# A nanobody against a DUF7673 protein: edits at the interface

A tryptophan lies on a helix of the DUF7673 domain-containing protein from Pseudomonadota, offering a broad aromatic ring among charged, polar and aliphatic neighbours. This surface was the site for a designed 112-residue nanobody. All structures and changes in binding described here were predicted by computation, and none was confirmed by measurement.

Target: METTQLEALKRLWVIAQGTSGQCRRVAGFLLCLYNGQRFPFDMTEFRGLDSDIFKDCLQVLILDYNPKKEIHELLNLSSNDFEKLAIDWQIEAKNN

Starting nanobody: EVQLVESGGGLVQAGGSLRLSCVASGISIENIAMAWYRQPPGNERDWVATIIDDATNYADSVKGRFTVSRDNAKNTLYLQMNSLEPEDTATYYCWDYGNQIWGQGTLVTVSS

Predicted structure:
Amino acid sequence: METTQLEALKRLWVIAQGTSGQCRRVAGFLLCLYNGQRFPFDMTEFRGLDSDIFKDCLQVLILDYNPKKEIHELLNLSSNDFEKLAIDWQIEAKNN
Amino acid sequence: EVQLVESGGGLVQAGGSLRLSCVASGISIENIAMAWYRQPPGNERDWVATIIDDATNYADSVKGRFTVSRDNAKNTLYLQMNSLEPEDTATYYCWDYGNQIWGQGTLVTVSS
């Protein structure tokens, strides 16, 4: 159900705002879904997540497999919020 | 137009409590992501807390002492601040992620 997956996405957003290493890994995951060419994600980063957070990532992957909207639009966020997320974590975009 | 107005700041002794309010107009806060930030004197704005629906997260320095919440009927975001320390002295701002709007800020001063 989209509602369960959307709630997982909301939980990941608040986690990504934090300051721990798990928060950075979640931020990288969300940035990849936002723009995977600019923000590639190393899948082994999942190994550093608590199991509940990892399960939320799996739900978001199911949601994003057949997207109705961009990930930032699903959260009612601005694309600038994701650009700021990258800056705050110093996650450099790849040049395309 | 969308506006955010913070209030509740003031002078408080270390160990004390304050509750900040952020009243929104021009939008409903029910379905949007919002945050509290703070700017200590002479420093950059630091993230304090984020909320969307029931999901919340906090900066490590405030975890366990601060609680973000909202009252949809009053269209108001709250920050309950307990066990205040002098290092919590800052101007506190609320932030609307989607609309990219800051409030004007409310000053909190914690004295020893």

Residues are numbered sequentially along each chain, without an antibody numbering scheme. On the target, the site combined helical residues (Lys10, Arg11, Trp13, Val14, Ile15, Gln17, Leu75, Asp81) with loop residues (Gly18, Thr19, Asn76, Leu77, Ser78). The nanobody met it with all three binding loops, CDR1 to CDR3, and with framework residues Trp47 and Asp60. A script chose the edits, and each mutant was compared with the baseline, the best design up to that point.

## N31G/Q100H

The binder's Asn31, in CDR1, made a backbone hydrogen bond with the target's Asn76. Gln100, in CDR3, rested on the target's Ser78 and hydrogen-bonded to Asp81. When introduced together, N31G/Q100H was predicted to impair binding severely. No reliable complex emerged. Glycine may have loosened CDR1, or histidine may have reached Asp81 poorly.

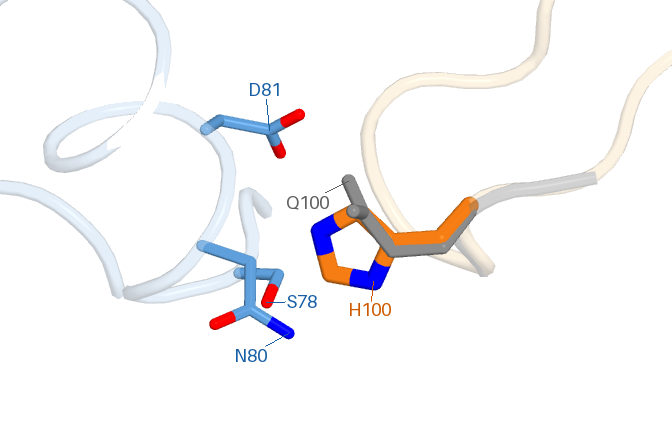
Q100H on the baseline pose near Ser78 and Asp81, with the old side chain gray, the new one orange and target residues blue. The close-ups each come from a single predicted structure, whose polar contacts are dashed; only those that persist from model to model count as bonds in the text.

## A33V/Q100D

Ala33 in CDR1 only grazed the target's Trp13 and Leu77, while Gln100 bonded to the target's Asp81. The expectation for A33V/Q100D was much weaker binding. The mutant had no dependable pose. Aspartate would have set one negative charge beside another, a plausible penalty, though the bulkier valine could have contributed.

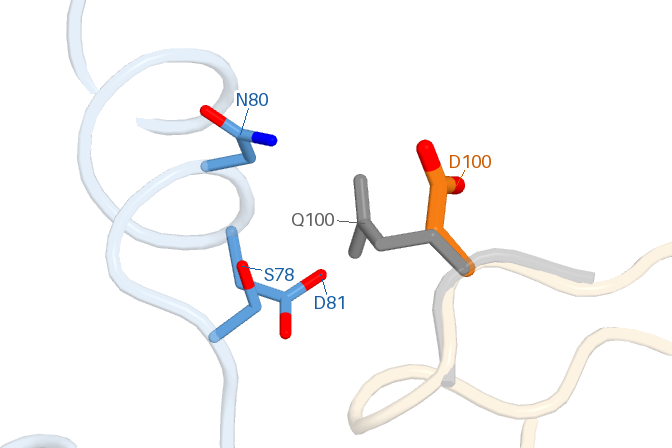
Q100D on the baseline pose near the target's Ser78, Asn80 and Asp81.

## N31T/D53S

Asn31 held the target's Asn76 through its backbone. Asp53, in CDR2, formed a salt bridge with the target's Lys10 but also lay near the like-charged Glu7. For the binder carrying N31T/D53S, predicted association was strongly disfavored. Its placement was uncertain. Serine would have removed both repulsion and attraction, and the attraction may have mattered more.

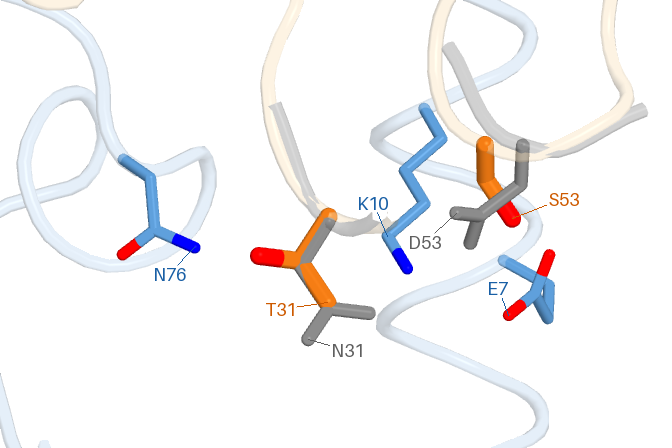
D53S and N31T on the baseline pose with the target's Glu7, Lys10 and Asn76.

## A33L/I52A/G98R

Ile52 in CDR2 leaned on the target's Lys10. Ala33 brushed the target's Trp13 and Leu77, and Gly98 in CDR3 skirted its Asn76, Leu77, Ser78 and Asp81. A33L/I52A/G98R was predicted to impair binding greatly, leaving no clear docking arrangement. The edits removed an existing contact while enlarging two small residues, so either lost packing or crowding could have been responsible.

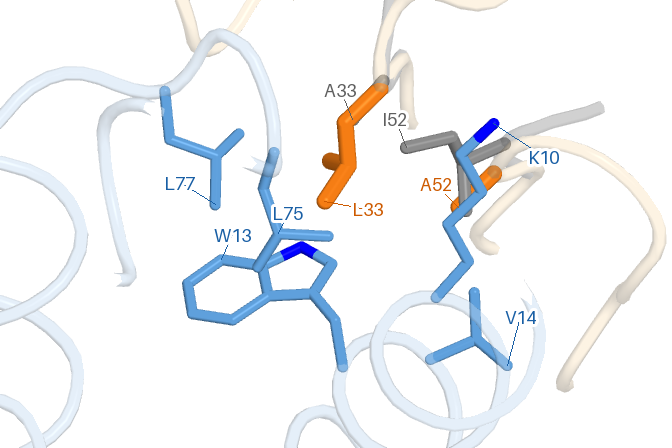
A33L and I52A on the baseline pose with the target's Lys10, Trp13 and Leu77.

## T50V/I52Y

In CDR2, Thr50 lay against the target's Val14 and Gln17, and Ile52 against Lys10. T50V/I52Y was expected to strengthen binding greatly, and this mutant became the baseline.

Val50 now contacted the target's Trp13 and Gln17. Tyr52 kept the Lys10 contact, reached Trp13 and Leu75, and hydrogen-bonded to the Leu75 backbone. The binder's unchanged Ala33 also settled against Trp13. Valine resembles threonine in shape but replaces its hydroxyl with a methyl, while tyrosine offers both a broad ring and a hydrogen-bonding tip. Better enclosure of the target's tryptophan probably explained the gain, although neither edit was tested alone.

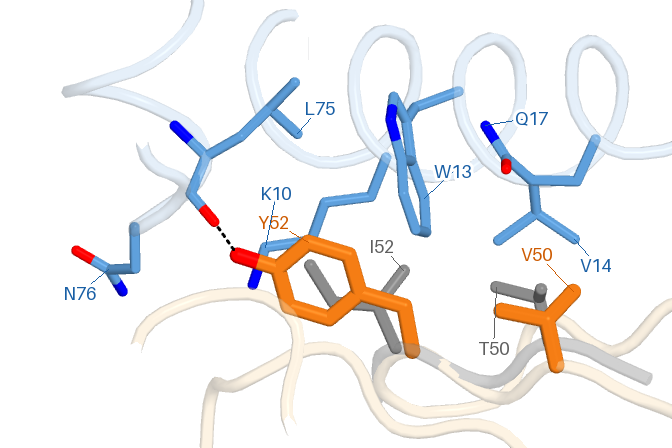
I52Y and T50V with the target's Lys10, Trp13, Gln17 and Leu75.

## N31L/Y52I/D53N

In the new baseline, Asn31 only brushed the target's Asn76. Tyr52 spanned the target's Lys10, Trp13 and Leu75, and Asp53 paired with Lys10. With N31L/Y52I/D53N, modelled association was far less favorable and the pose was unresolved. Isoleucine lacks tyrosine's ring and hydroxyl, and asparagine lacks aspartate's charge, so two neighbouring interactions were probably lost together.

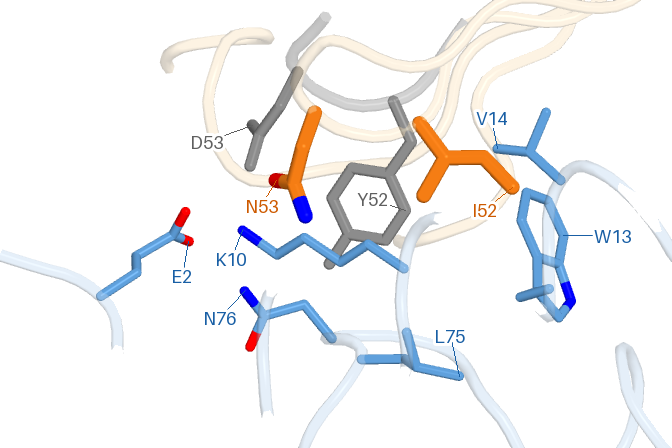
Y52I and D53N on the baseline pose with the target's Lys10, Trp13 and Leu75.

## D53E/Y97R/G98L

Asp53 bridged to the target's Lys10. In CDR3, Tyr97 covered the target's Trp13, Leu77 and Asp81, with Gly98 at the edge of that patch. These edits were predicted to impair binding badly, and no trustworthy interface formed. Arginine might have paired with Asp81, but it was probably a poor substitute for a ring against tryptophan and leucine. The other edits added bulk and clouded the attribution.

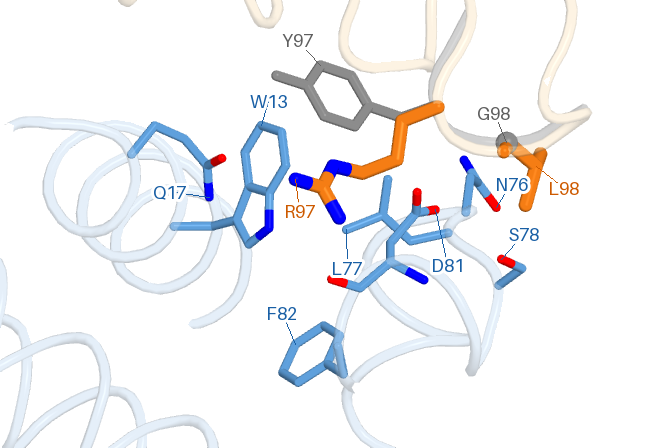
Y97R and G98L on the baseline pose with the target's Trp13, Leu77 and Asp81.

## D53T/Q100E

Asp53 and Gln100 made polar links to the target's Lys10 and Asp81, respectively. D53T/Q100E was expected to weaken binding sharply. The binder could not be placed with confidence. Both edits looked electrostatically costly: threonine gave up a salt bridge, and glutamate turned a hydrogen-bond donor into a like charge facing Asp81.

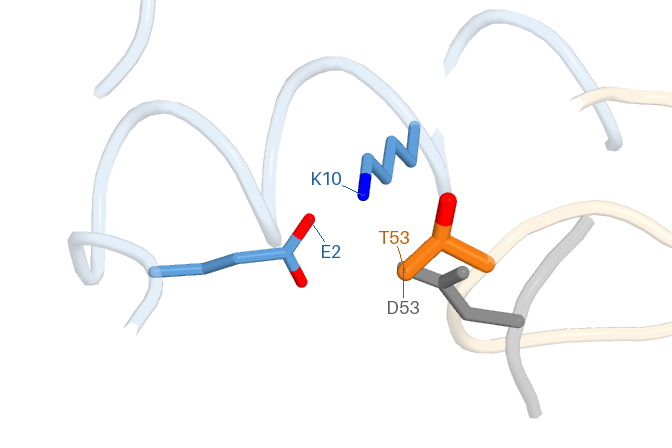
D53T on the baseline pose near the target's Glu2 and Lys10.

## Y52R/D53E

Tyr52 and Asp53 both touched the target's Lys10, with the tyrosine extending to Trp13 and Leu75. For Y52R/D53E, predicted association fell far below the baseline, without a settled pose. Arginine would have brought positive charge near Lys10 while removing the ring. Glutamate preserved the negative charge, though its extra length may have altered the pairing.

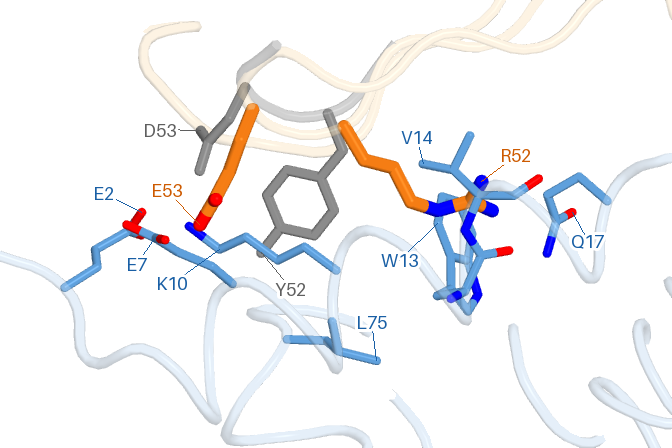
Y52R and D53E on the baseline pose with the target's Glu7, Lys10, Trp13 and Leu75.

## T56S/Y97G/Q100R

Thr56 in CDR2 scarcely met the target's Val14. Tyr97 lay across the target's Trp13, Leu77 and Asp81, and Gln100 bonded to Asp81. The combination was predicted to impair binding heavily, and its geometry remained uncertain. Deleting the tyrosine side chain was the likeliest cause. Arginine could complement Asp81, but any such benefit was hidden here.

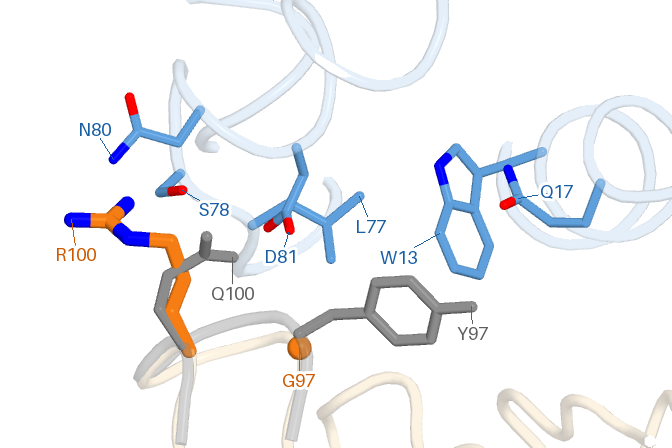
Y97G and Q100R on the baseline pose with the target's Trp13, Leu77 and Asp81.

## Y97W/G98D

Tyr97 rested on the target's Trp13, Leu77 and Asp81, while Gly98 lightly touched the stretch from Asn76 to Asp81. Y97W/G98D was expected to bind much more weakly. No convincing complex was found. Keeping an aromatic ring was not sufficient in this pair: tryptophan may have been too large, or the new aspartate may have repelled Asp81.

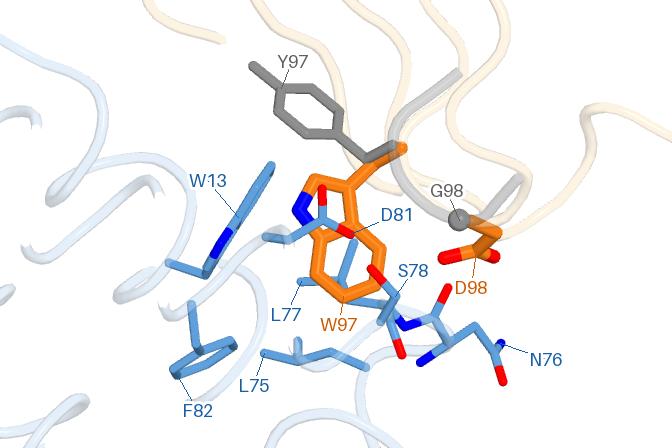
Y97W and G98D on the baseline pose with the target's Trp13, Leu77 and Asp81.

## V50L/Y52N/N57P

Val50 and Tyr52 shared the target's Trp13. Asn57, also in CDR2, touched the target's Val14 and hydrogen-bonded to its backbone. For this mutant, computed association was heavily disfavored and no pose stood out. Asparagine at 52 offered less surface, proline could not donate a hydrogen bond, and leucine changed the shape at 50. Any of these could have disrupted the fit.

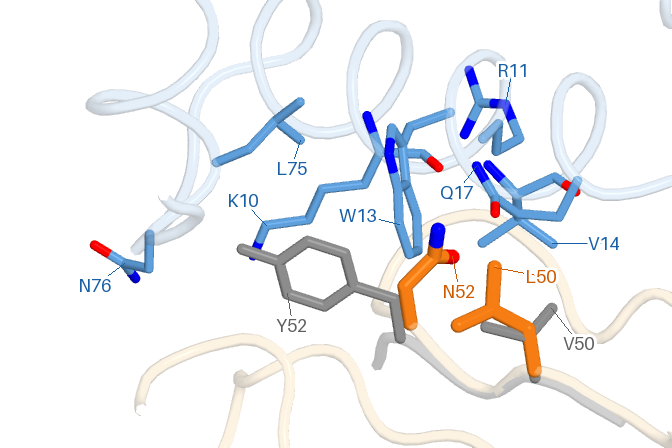
Y52N and V50L on the baseline pose with the target's Trp13, Gln17 and Leu75.

## D53L/Y97H/G98K

Asp53 paired with the target's Lys10, Tyr97 contacted its Trp13, Leu77 and Asp81, and Gly98 lay close by. D53L/Y97H/G98K was predicted to impair binding profoundly, with no credible docking. Leucine could not form the salt bridge, and histidine offered a smaller, more polar ring. Any attraction between the new lysine and Asp81 apparently failed to compensate.

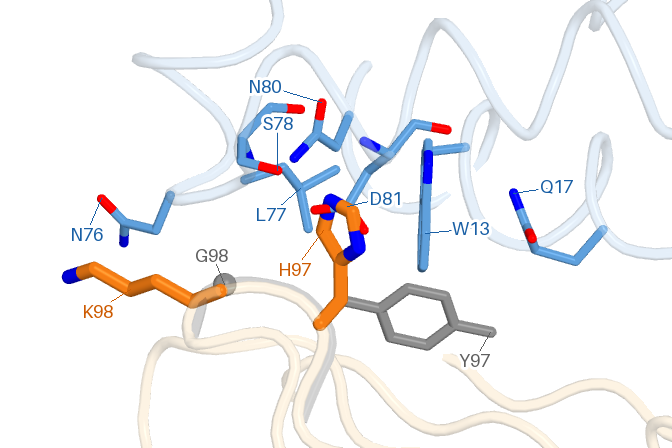
Y97H and G98K on the baseline pose with the target's Trp13, Leu77 and Asp81.

## A55M/T56I/G98K

Ala55 in CDR2 nestled against the target's Arg11 and Val14. Thr56 and Gly98 made only glancing contacts, with the target's Val14 and Asn76 to Asp81 region, respectively. The expected result was far weaker binding, and the complex was poorly defined. All three residues grew, which suggested crowding, although the contacts did not identify a culprit.

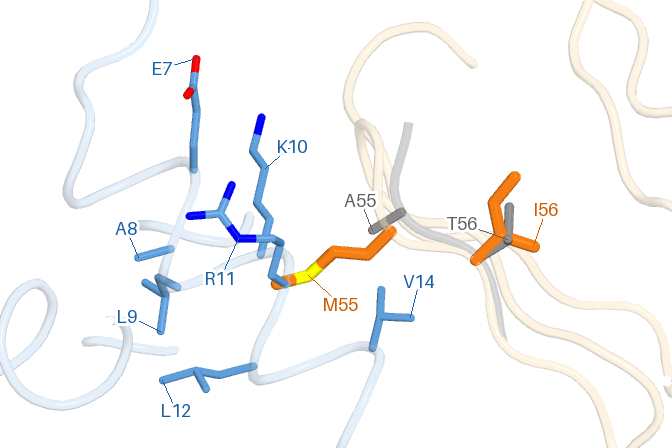
A55M and T56I on the baseline pose with the target's Lys10, Arg11 and Val14.

## N31Y/Y52P

Asn31 grazed the target's Asn76, while Tyr52 engaged its Lys10, Trp13 and Leu75. With N31Y/Y52P, predicted association was much poorer than for the baseline. No firm pose remained. Proline removed the aromatic contacts and may have distorted CDR2, and a tyrosine in CDR1 evidently offered no rescue.

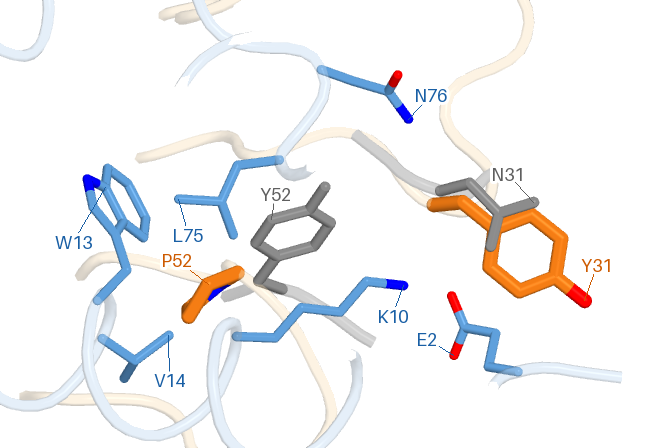
Y52P and N31Y on the baseline pose with the target's Trp13, Leu75 and Asn76.

## V50N/N57D

Val50 touched the target's Trp13 and Gln17, and Asn57 bonded to the target's backbone at Val14. V50N/N57D was predicted to impair binding drastically, leaving the orientation in doubt. Asparagine put a polar group against the tryptophan. Aspartate, despite its similar shape, lacks the amide with which Asn57 probably donated to a backbone carbonyl.

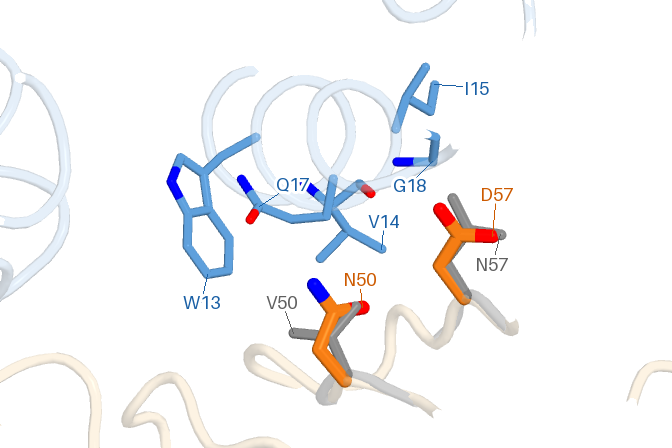
N57D and V50N on the baseline pose with the target's Trp13, Val14 and Gln17.

## A33V/Y52I/Q100H

Ala33 and Tyr52 both lay against the target's Trp13, and Gln100 bonded to the target's Asp81. These edits were expected to weaken binding greatly. The modelled interface was unreliable. Losing the tyrosine was a likely cost, and valine may have crowded a space that alanine already filled. The role of histidine could not be separated.

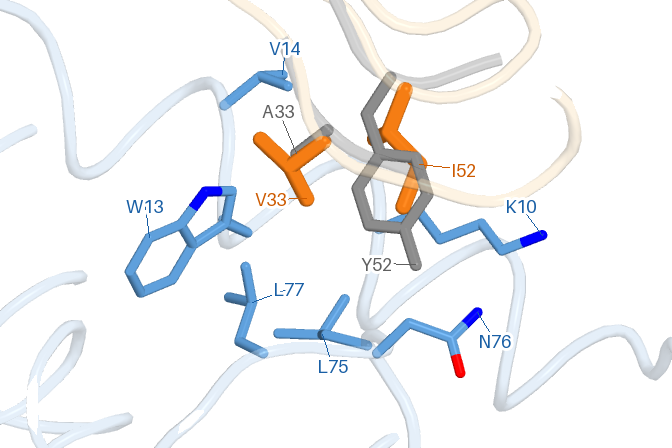
Y52I and A33V with the target's Lys10, Trp13, Leu75 and Leu77.

## E30S/N99H/Q100R

Glu30 in CDR1 and Asn99 in CDR3 had no lasting contact with the target, whereas Gln100 hydrogen-bonded to the target's Asp81. For the binder carrying E30S/N99H/Q100R, predicted association was favored over the baseline, and all three edits were carried forward.

Ser30 and His99 likewise made no persistent contact. Arg100 lay against the target's Ser78 and formed a salt bridge with Asp81. Its long, positively charged side chain was the most plausible source of the gain, though indirect effects of the other edits remained possible. The earlier mutant with Arg100 had lacked Tyr97, suggesting that the charge pair helped only with the neighbouring packing intact.

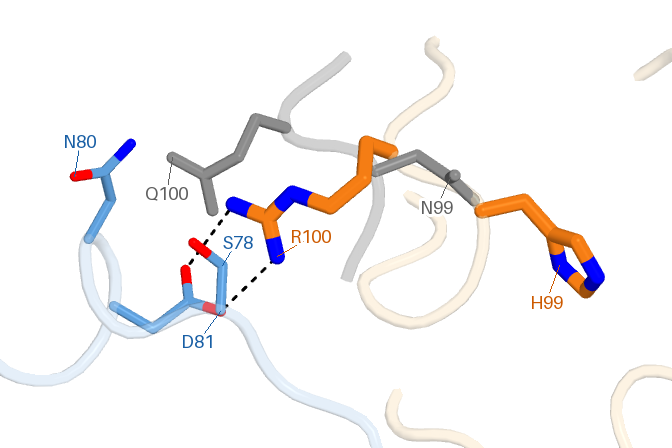
Q100R and N99H with the target's Ser78, Asn80 and Asp81.

## Y52I/R100D

Tyr52 contacted the target's Lys10, Trp13 and Leu75, and Arg100 engaged its Ser78 and Asp81. Y52I/R100D was predicted to impair binding severely, and no secure pose survived. The edits removed the ring and reversed the charge facing Asp81, probably weakening the CDR2 and CDR3 contacts at once.

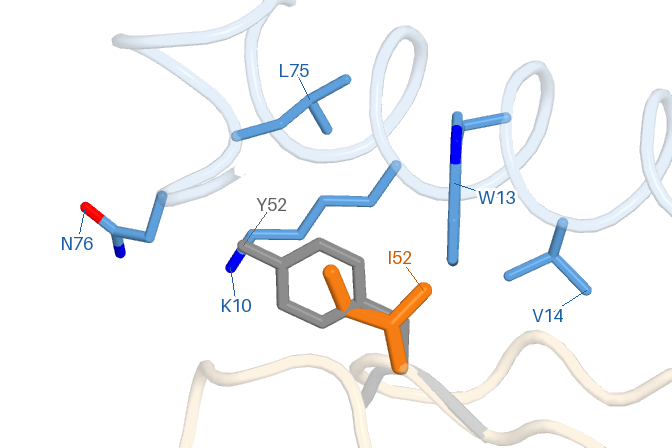
Y52I on the baseline pose with the target's Lys10, Trp13 and Leu75.

## The resulting design and its site

The best design carried E30S/T50V/I52Y/N99H/Q100R. It was predicted to bind far better than the starting nanobody, through a confidently modelled interface.

Final nanobody: EVQLVESGGGLVQAGGSLRLSCVASGISISNIAMAWYRQPPGNERDWVAVIYDDATNYADSVKGRFTVSRDNAKNTLYLQMNSLEPEDTATYYCWDYGHRIWGQGTLVTVSS

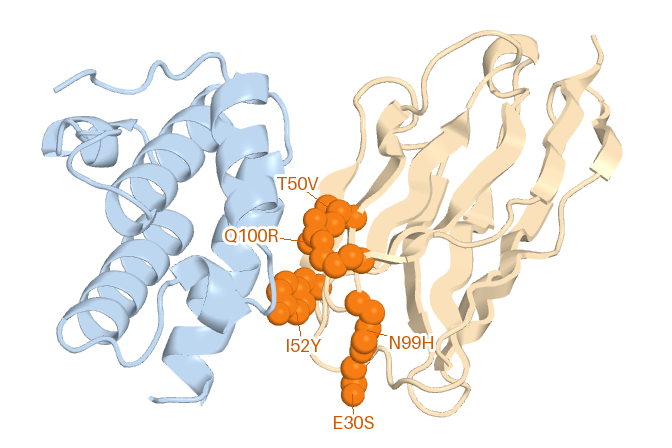
The whole final complex, with the target pale blue, the binder pale orange and side chains that differ from the start as orange spheres.

The predictions favored surrounding the target's Trp13 with well-fitted, largely nonpolar side chains: a small alanine at binder position 33, valine at 50, and tyrosines at 52 and 97. Tyr52 also bonded to the target's Leu75 backbone, while Tyr97 covered Leu77. Complementary charges flanked this core, with the binder's Asp53 facing Lys10 and Arg100 facing Asp81.

Polar contacts completed the modelled interface. The binder's Asn57 bonded to the target's backbone at Val14 and Ile15, Asp60 to Thr19, and the Asn31 backbone to Asn76. The binder's Trp47 rested on Gln17, and Ala55 fitted against Arg11 and Val14.

The predictions disfavored mutants that replaced either tyrosine, altered Asp53 or Asn57, put an acid near the target's Asp81, or enlarged Ala33, Ala55 or Gly98. Because every mutant combined edits, these preferences remained inferences. Taken together, they favored close aromatic packing around the tryptophan, an opposite charge for Lys10 and for Asp81, and small residues where the two chains drew close.